A tyrosine on a β-strand, with an arginine as its next neighbor in the chain, marks this site on single-stranded DNA-binding protein. Around it lies a surface built mostly of strands and rich in further tyrosines and arginines, which offer a partner flat rings, hydrogen bonds and positive charge.

The target had this sequence: MAMKTGSSVSGFIATDPQLTYVQQGVARFYARMGIEHYRREDDGTFTQLEPSFHNLVVYRKTAEHAAEAFEKGDRFVADGYVREYTYDRDGHQHGGEEFVARKIGHDAARSTYTVDRTPQSEGLTQEQVTAQRAQAFEAPERPAQQPETVAMGQ

The starting design, a helical minibinder of 74 residues, had this one: GLYYFISQYFSESLAKMMLKALISFFEENPSLGMDEERVKRFIESFRKNLKQAEDMDDEDIELHFYDQIDRYFQ

Backbone model:
């Protein structure tokens, strides 16, 4: 099976993120993002150009996690797609362009951060998580972080 | 009806979900009233927007429909 690839964007969060809920209880994370641009000079150095600014949107559970994980100024990499839209409401044209991220993470080349490796419980008790790990005890050569806490702060 | 109108452009599965979302929205917002012609214009506007997106699957379309109801009617 061939390696599947997609579209990505990297940049920084340019406004305070907003978390809202749309129809059917779907969470929506919104922020402006900045994308930095560079020009390579004849001597091999780079000149930073003015950033461009765009809409960044995330949906569902990823939006809730992103709202907890990202602040204005944070650097990120996201996988997703560009969506353009227009509509006419009460005689007024509305619309824009947005990057819809299916996945978003901190940019390790641009930021220092720590990772909470506590397994995220999906309704499992500590005993159930431990049992799950015992079943997969052919597990990785590195020790897995034991789920002694159920901190949902991932 | 609206189901037949929606199903001209979308799969039966999507059309059912879209109609359900519209009904739920107007039940939760009774002061707005469910005007059939305004809803048809919304559906056509939404369809035009989808032709500009290249990598959306049915699940993505559903998410954007839920979001665009809020943008259009409120």
């Amino acid at each position: 099976m061939a390696m599947k690839t997609g579209s990505s964007v990297s940049g920084f969060i340019a406004t305070d993120p907003q978390l809202t809920y749309v129809q059917q209880g779907v969470a929506r994370f919104y922020a402006r993002m900045g994308i930095e641009h560079y020009r390579r000079e004849d001597d091999g150095t780079f000149t930073q150009l003015e950033p461009s600014f765009h809409n960044l949107v995330v949906y569902r559970k990823t939006a809730e996690h992103a709202a907890e994980a990202f602040e204005k100024g944070d650097r990120f990499v996201a996988d997703g797609y560009v969506r353009e839209y227009t509509y006419d409401r009460d005689g007024h044209q509305h619309g824009g362009e947005e990057f819809v991220a299916r996945k978003i993470g901190h940019d390790a080349a641009r930021s220092t951060y720590t990772v909470d490796r506590t397994p995220q419980s999906e309704g499992l008790t500590q005993e159930q998580v431990t049992a799950q790990r015992a079943q997969a005890f052919e597990a990785p050569e590195r020790p897995a972080q034991q789920p002694e806490t159920v901190a949902m702060g991932q | 009806g609206l189901y037949y109108f929606i199903s001209q452009y979308f799969s039966e599965s999507l059309a059912k979900m879209m109609l359900k979302a519209l009904i739920s929205f107007f039940e939760e917002n009774p002061s707005l009233g469910m005007d059939e012609e305004r809803v048809k214009r919304f559906i056509e506007s939404f369809r035009k927007n989808l032709k500009q997106a290249e990598d959306m699957d049915d699940e993505d379309i559903e998410l954007h429909f839920y979001d665009q109801i809020d943008r259009y009617f409120q």

All structures and binding effects described here were computed, and none was measured. The binder's fourth helix lay across the tyrosine, target Y59, reaching target Q23 on one side and target R102 on the other. Its third helix met the target strand bearing Y85 and T86. Mutations always refer to the binder, and the starting design served as the first lead.

The first design combined R38→E and N49→K, both in the third helix, and ranked far worse. Binder R38 had only grazed target D90, whereas N49 had rested against target Y85 and T86 and hydrogen-bonded to the T86 backbone. The variant could not be placed reliably. A long lysine may be a poor substitute for a short amide beside a strand, though the charge reversal at 38 may also have contributed.

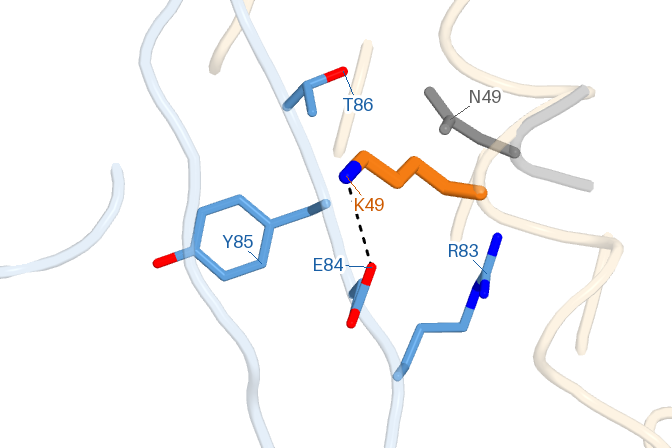
N49→K near target Y85 and T86, with the old side chain gray, the new one orange and target residues blue. Only one of the repeated predictions is pictured each time, with dashes for its possible hydrogen bonds; the text follows the consensus of the predictions, so the two can differ.

With Y66→R and R71→H in the fourth helix, predicted binding was far weaker. Binder Y66 had covered target Q23, Q24 and V26, while R71 had lain along target Y85 and Y87 and formed a salt bridge with E98. No dependable complex emerged. Histidine lacks arginine's reach and steady charge, and arginine at 66 replaced a ring with a cation, so either could have been responsible.

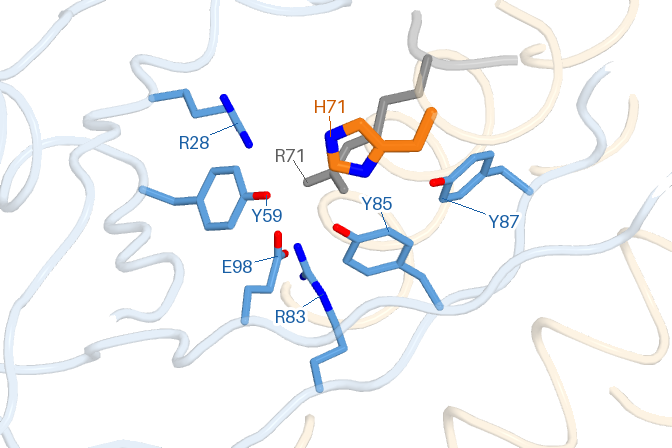
R71→H among target Y85, Y87 and E98.

M56→S, in the loop before the fourth helix, and I69→L, within that helix, together ranked worse. Leucine kept isoleucine's contact with target Q23, but serine scarcely reached target Y81, against which methionine had rested. The loss of nonpolar cover for that ring was a plausible cause, although the mutations were not separated.

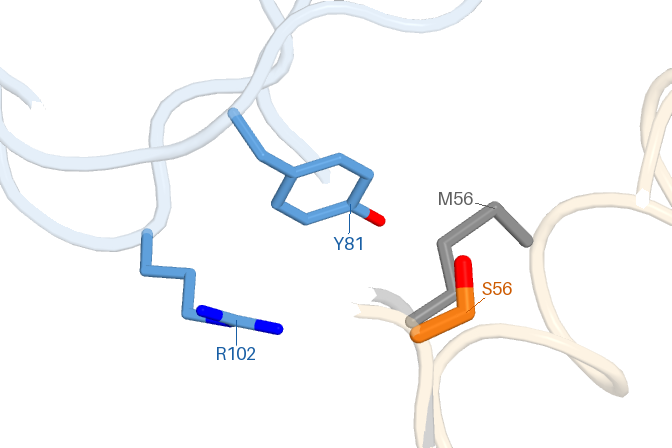
M56→S beside target Y81 and R102.

S45→A, in the third helix, left predicted affinity about the same. Alanine gave up serine's hydrogen bond to the target T86 backbone, while binder E59 gained a salt bridge with target R60. The serine's bond seemed dispensable or readily compensated, and the lead was unchanged.

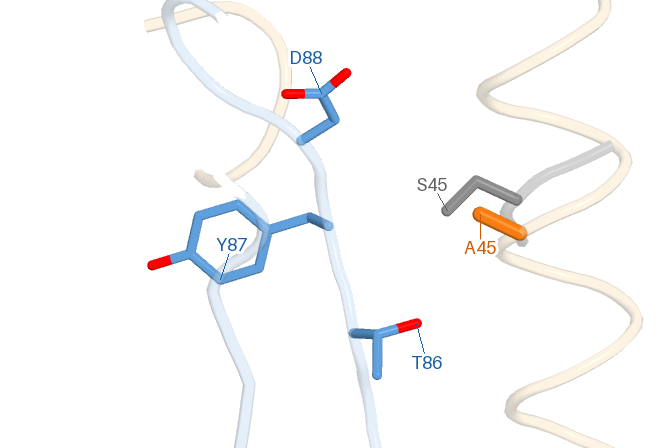
S45→A near target T86, Y87 and D88.

The design carrying L63→M and Y72→A, both in the fourth helix, ranked better. Leucine had touched target V26, Y59 and R60, whereas methionine settled on Y59 alone. Alanine still met target Y87 but lost tyrosine's hydrogen bond to the D88 backbone. Elsewhere, binder M56 gained contact with target R83. A flexible methionine may have fitted the Y59 ring more comfortably, but the contacts did not clearly explain the gain. Both mutations were carried forward in the new lead.

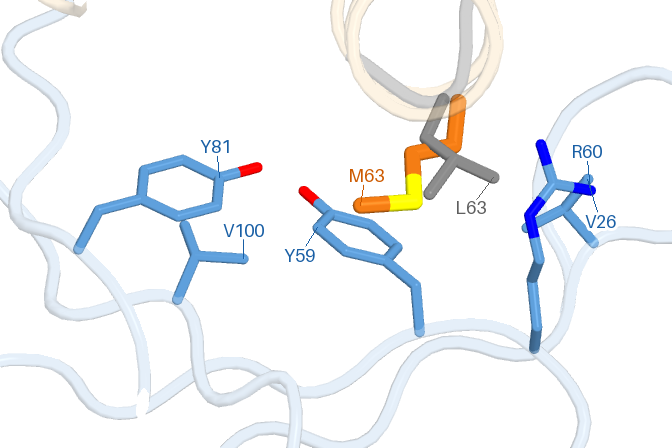
L63→M among target V26, Y59 and R60.

R71→E, a charge reversal in the fourth helix, made predicted binding far weaker than in the current lead. Arginine had sat close to target R28 and R83, so an acid might have seemed a natural fit. Yet glutamate held no lasting contact, forfeiting both the packing against target Y87 and the salt bridge with E98. Those interactions apparently outweighed any repulsion from the nearby arginines.

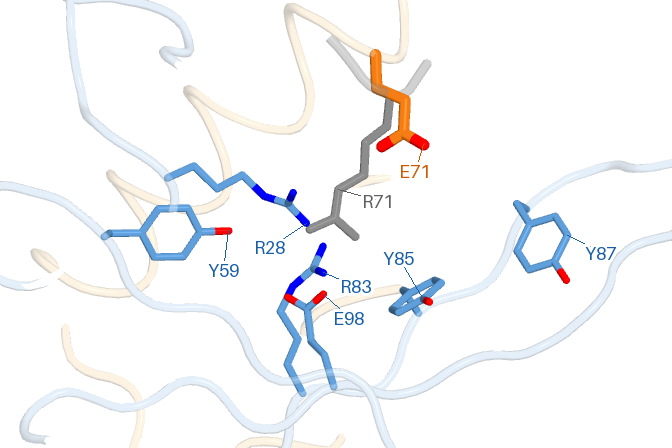
R71→E amid target R28, R83, Y87 and E98.

Predicted affinity was lower with M63→D and Y66→L in the fourth helix. Aspartate remained against target Y59 and added a salt bridge with R60, while leucine kept target Q23 and Q24 but lost V26. The new ion pair was not enough, perhaps because a carboxylate pays heavily for shedding water against an aromatic ring. The smaller side chain at 66 may have shared the cost.

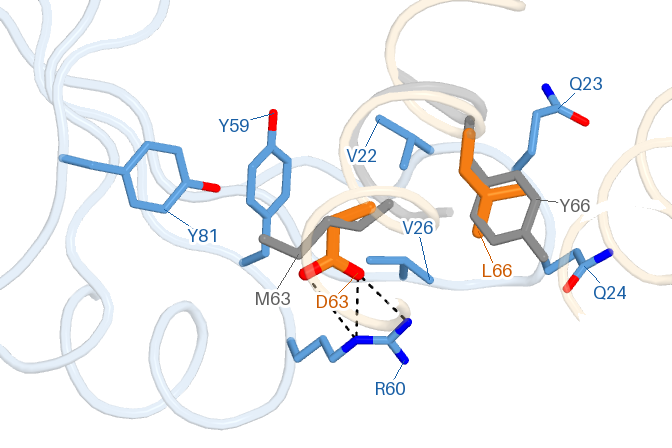
M63→D and Y66→L facing target Q23, Q24, V26, Y59 and R60.

D70→A, on its own in the fourth helix, ranked far worse. Aspartate had lain against target V22 and Q23 and hydrogen-bonded to the glutamine. With only a methyl group there, the binder's position became uncertain. This modest polar contact therefore appeared to anchor one edge of the interface.

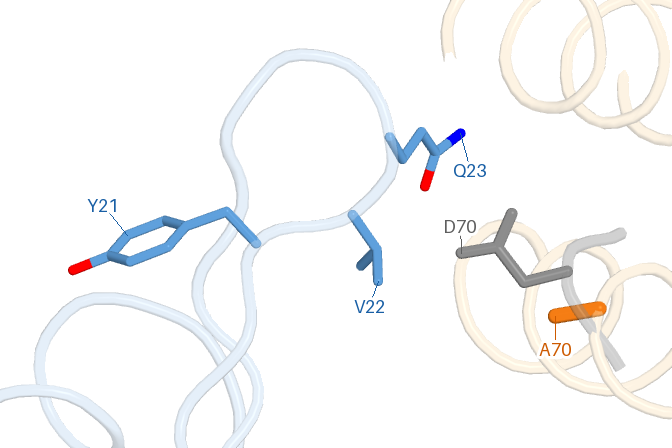
D70→A beside target Y21, V22 and Q23.

F46→Y in the third helix and D55→K in the following loop gave far weaker predicted binding. Phenylalanine had merely brushed target R83, and tyrosine found no stable partner. Aspartate had engaged target R102 through a salt bridge and a backbone hydrogen bond, but lysine hardly reached it. Binder N49 also lost its bond to the target T86 backbone. Setting a cation opposite R102 was a likely liability, though the added hydroxyl at 46 could not be excluded.

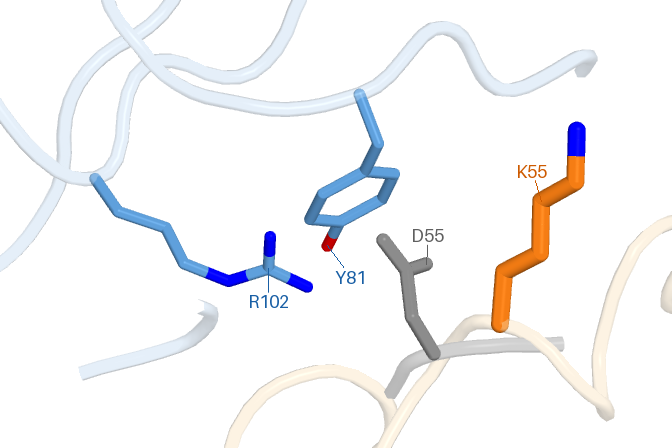
D55→K near target Y81 and R102.

The pair H64→F and Y66→L, in the fourth helix, ranked about level with the current lead. Histidine had touched target Y59, Y81, R83 and V100 and hydrogen-bonded to Y81, whereas phenylalanine lay against R83 and Y85. Leucine this time preserved tyrosine's contacts with target Q23, Q24 and V26. Either both mutations were tolerated or their effects cancelled, and neither was adopted at this stage.

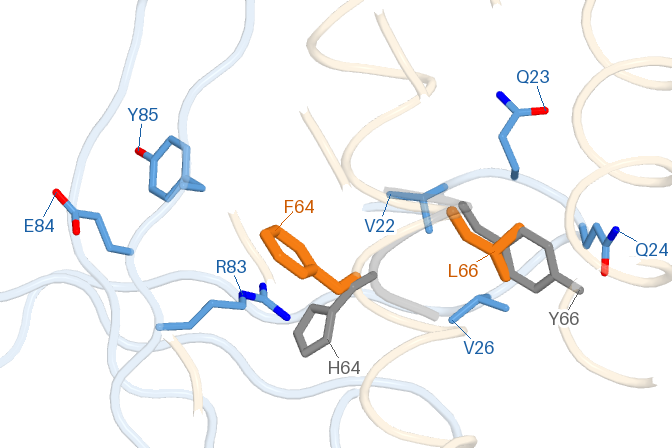
H64→F and Y66→L with target Q23, Q24, V26, R83 and Y85.

When D60→M and D67→N were made in the fourth helix, predicted affinity was far lower. Binder D60 had touched target Y81 and paired with R102. Binder D67 had formed a salt bridge with target R28 and a hydrogen bond with Y59. The model found no convincing arrangement without them. Asparagine retains aspartate's shape but not its charge, and methionine retains neither, suggesting that this arginine-rich surface needed at least one of these acids.

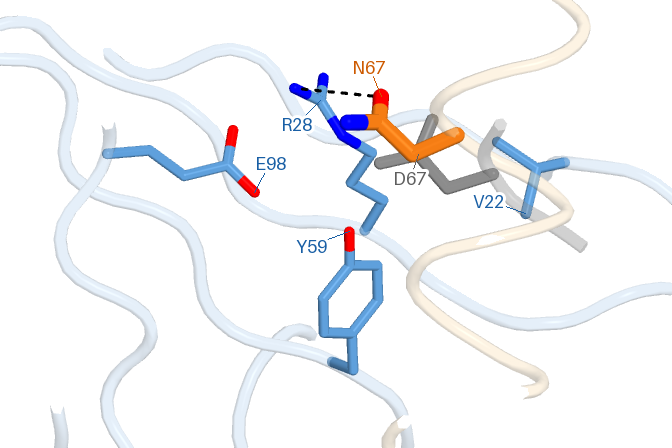
D67→N among target V22, R28, Y59 and E98.

E28→L in the second helix, combined with D70→I in the fourth, ranked far worse. Binder E28 had been at the fringe of target Q23, while D70 had hydrogen-bonded to it. The resulting complex was too uncertain to interpret. Isoleucine, like alanine, cannot accept that bond, so the change at 70 may have been sufficient to explain the result.

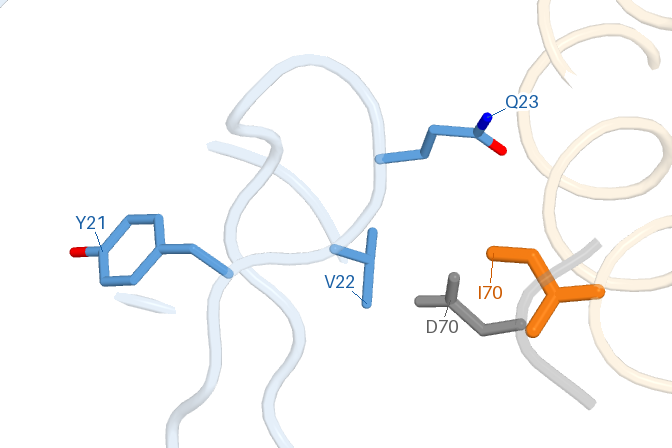
D70→I beside target Y21, V22 and Q23.

Predicted binding was weaker after N49→V in the third helix. Asparagine had rested on target Y85 and hydrogen-bonded to T86, including its backbone, whereas valine only skimmed target R83. Binder Q52 found the target E84 backbone, but M56 and D60 lost their packing against target R83 and Y81. An exposed strand edge offers unpaired polar groups, which an amide can satisfy and valine's side chain cannot.

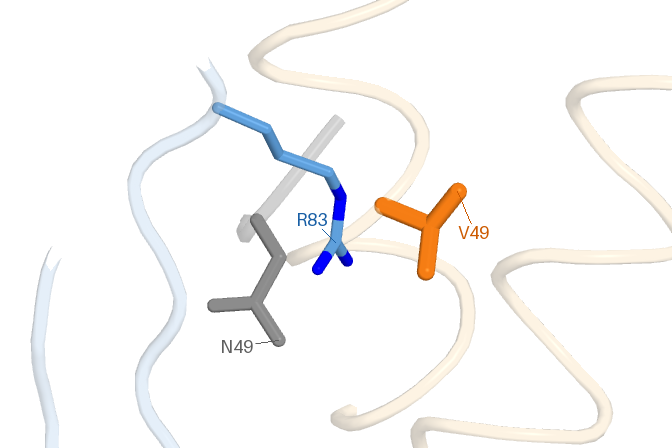
N49→V near target R83, with the earlier binder superimposed on the variant's pose.

D67→W, in the fourth helix, ranked far worse. Aspartate had fitted among target V22, R28 and Y59, pairing with the arginine and accepting a hydrogen bond from the tyrosine. The tryptophan variant had no well-defined binding mode. Its indole removed the charge and probably crowded the space, and these effects could not be told apart.

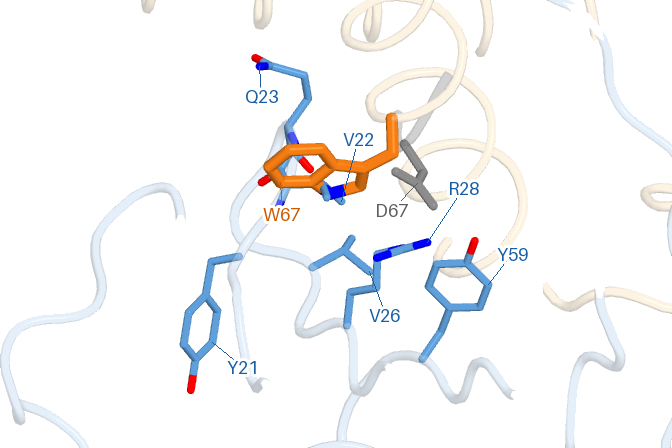
D67→W among target V22, R28 and Y59, with the variant superimposed on the earlier pose.

H64→F in the fourth helix and Q74→L at the C-terminus gave stronger predicted binding. Phenylalanine again exchanged histidine's contacts, including the bond to target Y81, for a place against R83 and Y85, where a ring can meet both a guanidinium group and another aromatic. Leucine kept the hydrogen bond to target R89, which came from the binder's backbone. Binder D67 also gained a salt bridge with target R83. Since H64→F had earlier made no net difference with another partner, neither mutation could take sole credit. Both entered the new lead.

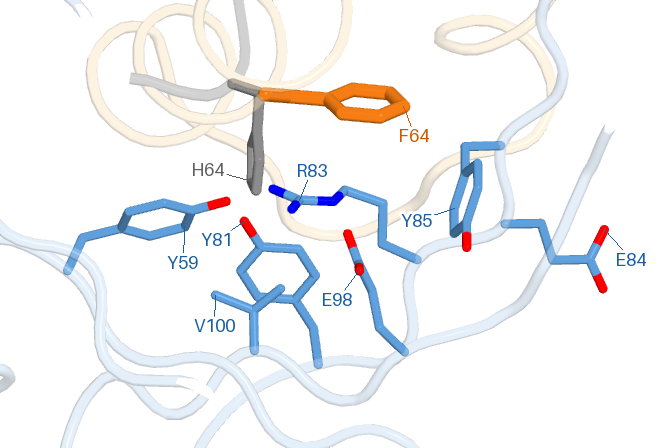
H64→F among target Y59, Y81, R83 and Y85.

The fourth-helix mutations D60→H and D70→Y ranked far worse than the current lead. The aspartates had supplied the salt bridge to target R102 and the hydrogen bond to target Q23, and with rings in their places the binder could not be positioned with any certainty. The result fitted a preference for a small acid at 70, but left the separate importance of D60 unresolved.

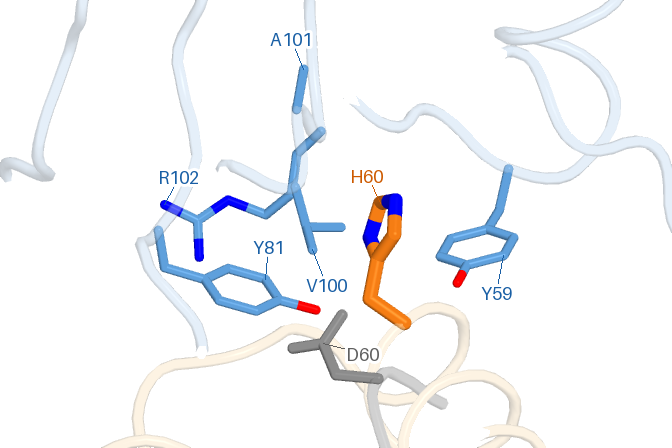
D60→H near target Y81, V100 and R102.

With A53→N, in the loop after the third helix, predicted affinity was far higher. Alanine had made no persistent contact. Asparagine lay against target R83 and E84 and hydrogen-bonded to the E84 backbone, although binder N49 lost its packing on target Y85. The new amide probably secured the same strand that N49 held farther along. The mutation was kept.

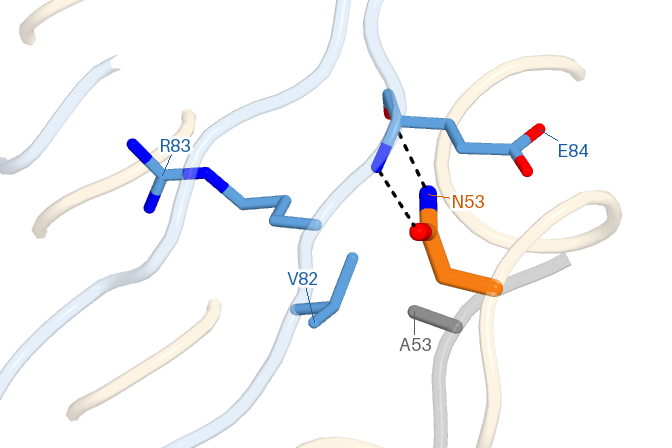
A53→N beside target V82, R83 and E84.

That design was the best overall, ranking far better than the start with a confidently modelled interface. It carried A53→N, L63→M, H64→F, Y72→A and Q74→L.

Its sequence was: GLYYFISQYFSESLAKMMLKALISFFEENPSLGMDEERVKRFIESFRKNLKQNEDMDDEDIEMFFYDQIDRAFL

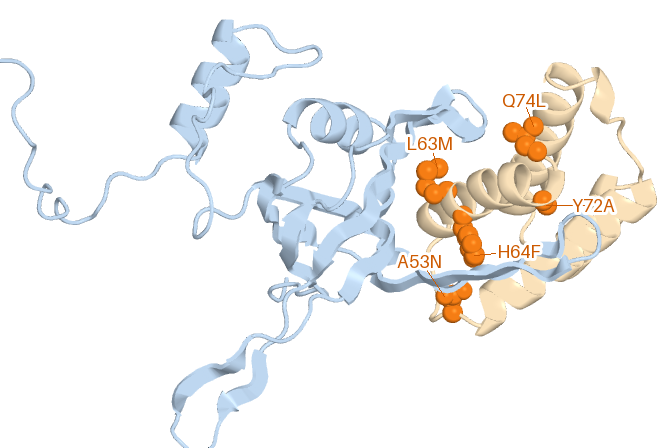
The final complex, with the target pale blue, the binder pale orange and side chains that differ from the start as orange spheres.

The predictions favored a binder that met this target's strands with short polar side chains. Asparagines at binder positions 49 and 53 bonded to the backbone of target T86 and E84. Aspartate at 67 engaged target R28, R83 and Y59, aspartate at 70 held target Q23, and arginine at 71 reached target Y87 and E98. Each of these positions was supported by a single mutation. Acids at binder positions 55 and 60, near target R102, also appeared useful, but were only changed in pairs of mutations.

Between these anchors, the favored designs placed nonpolar or aromatic binder side chains: M56 and F64 against target R83, M63 on target Y59, and Y66 over target Q23, Q24 and V26. Binder positions 45, 72 and 74 were more forgiving. The predictions argued against bulky or nonpolar replacements for the aspartates at 67 and 70, an acid at 71 and the loss of the amide at 49, and more tentatively against an acid at 63 or a cation facing target R102.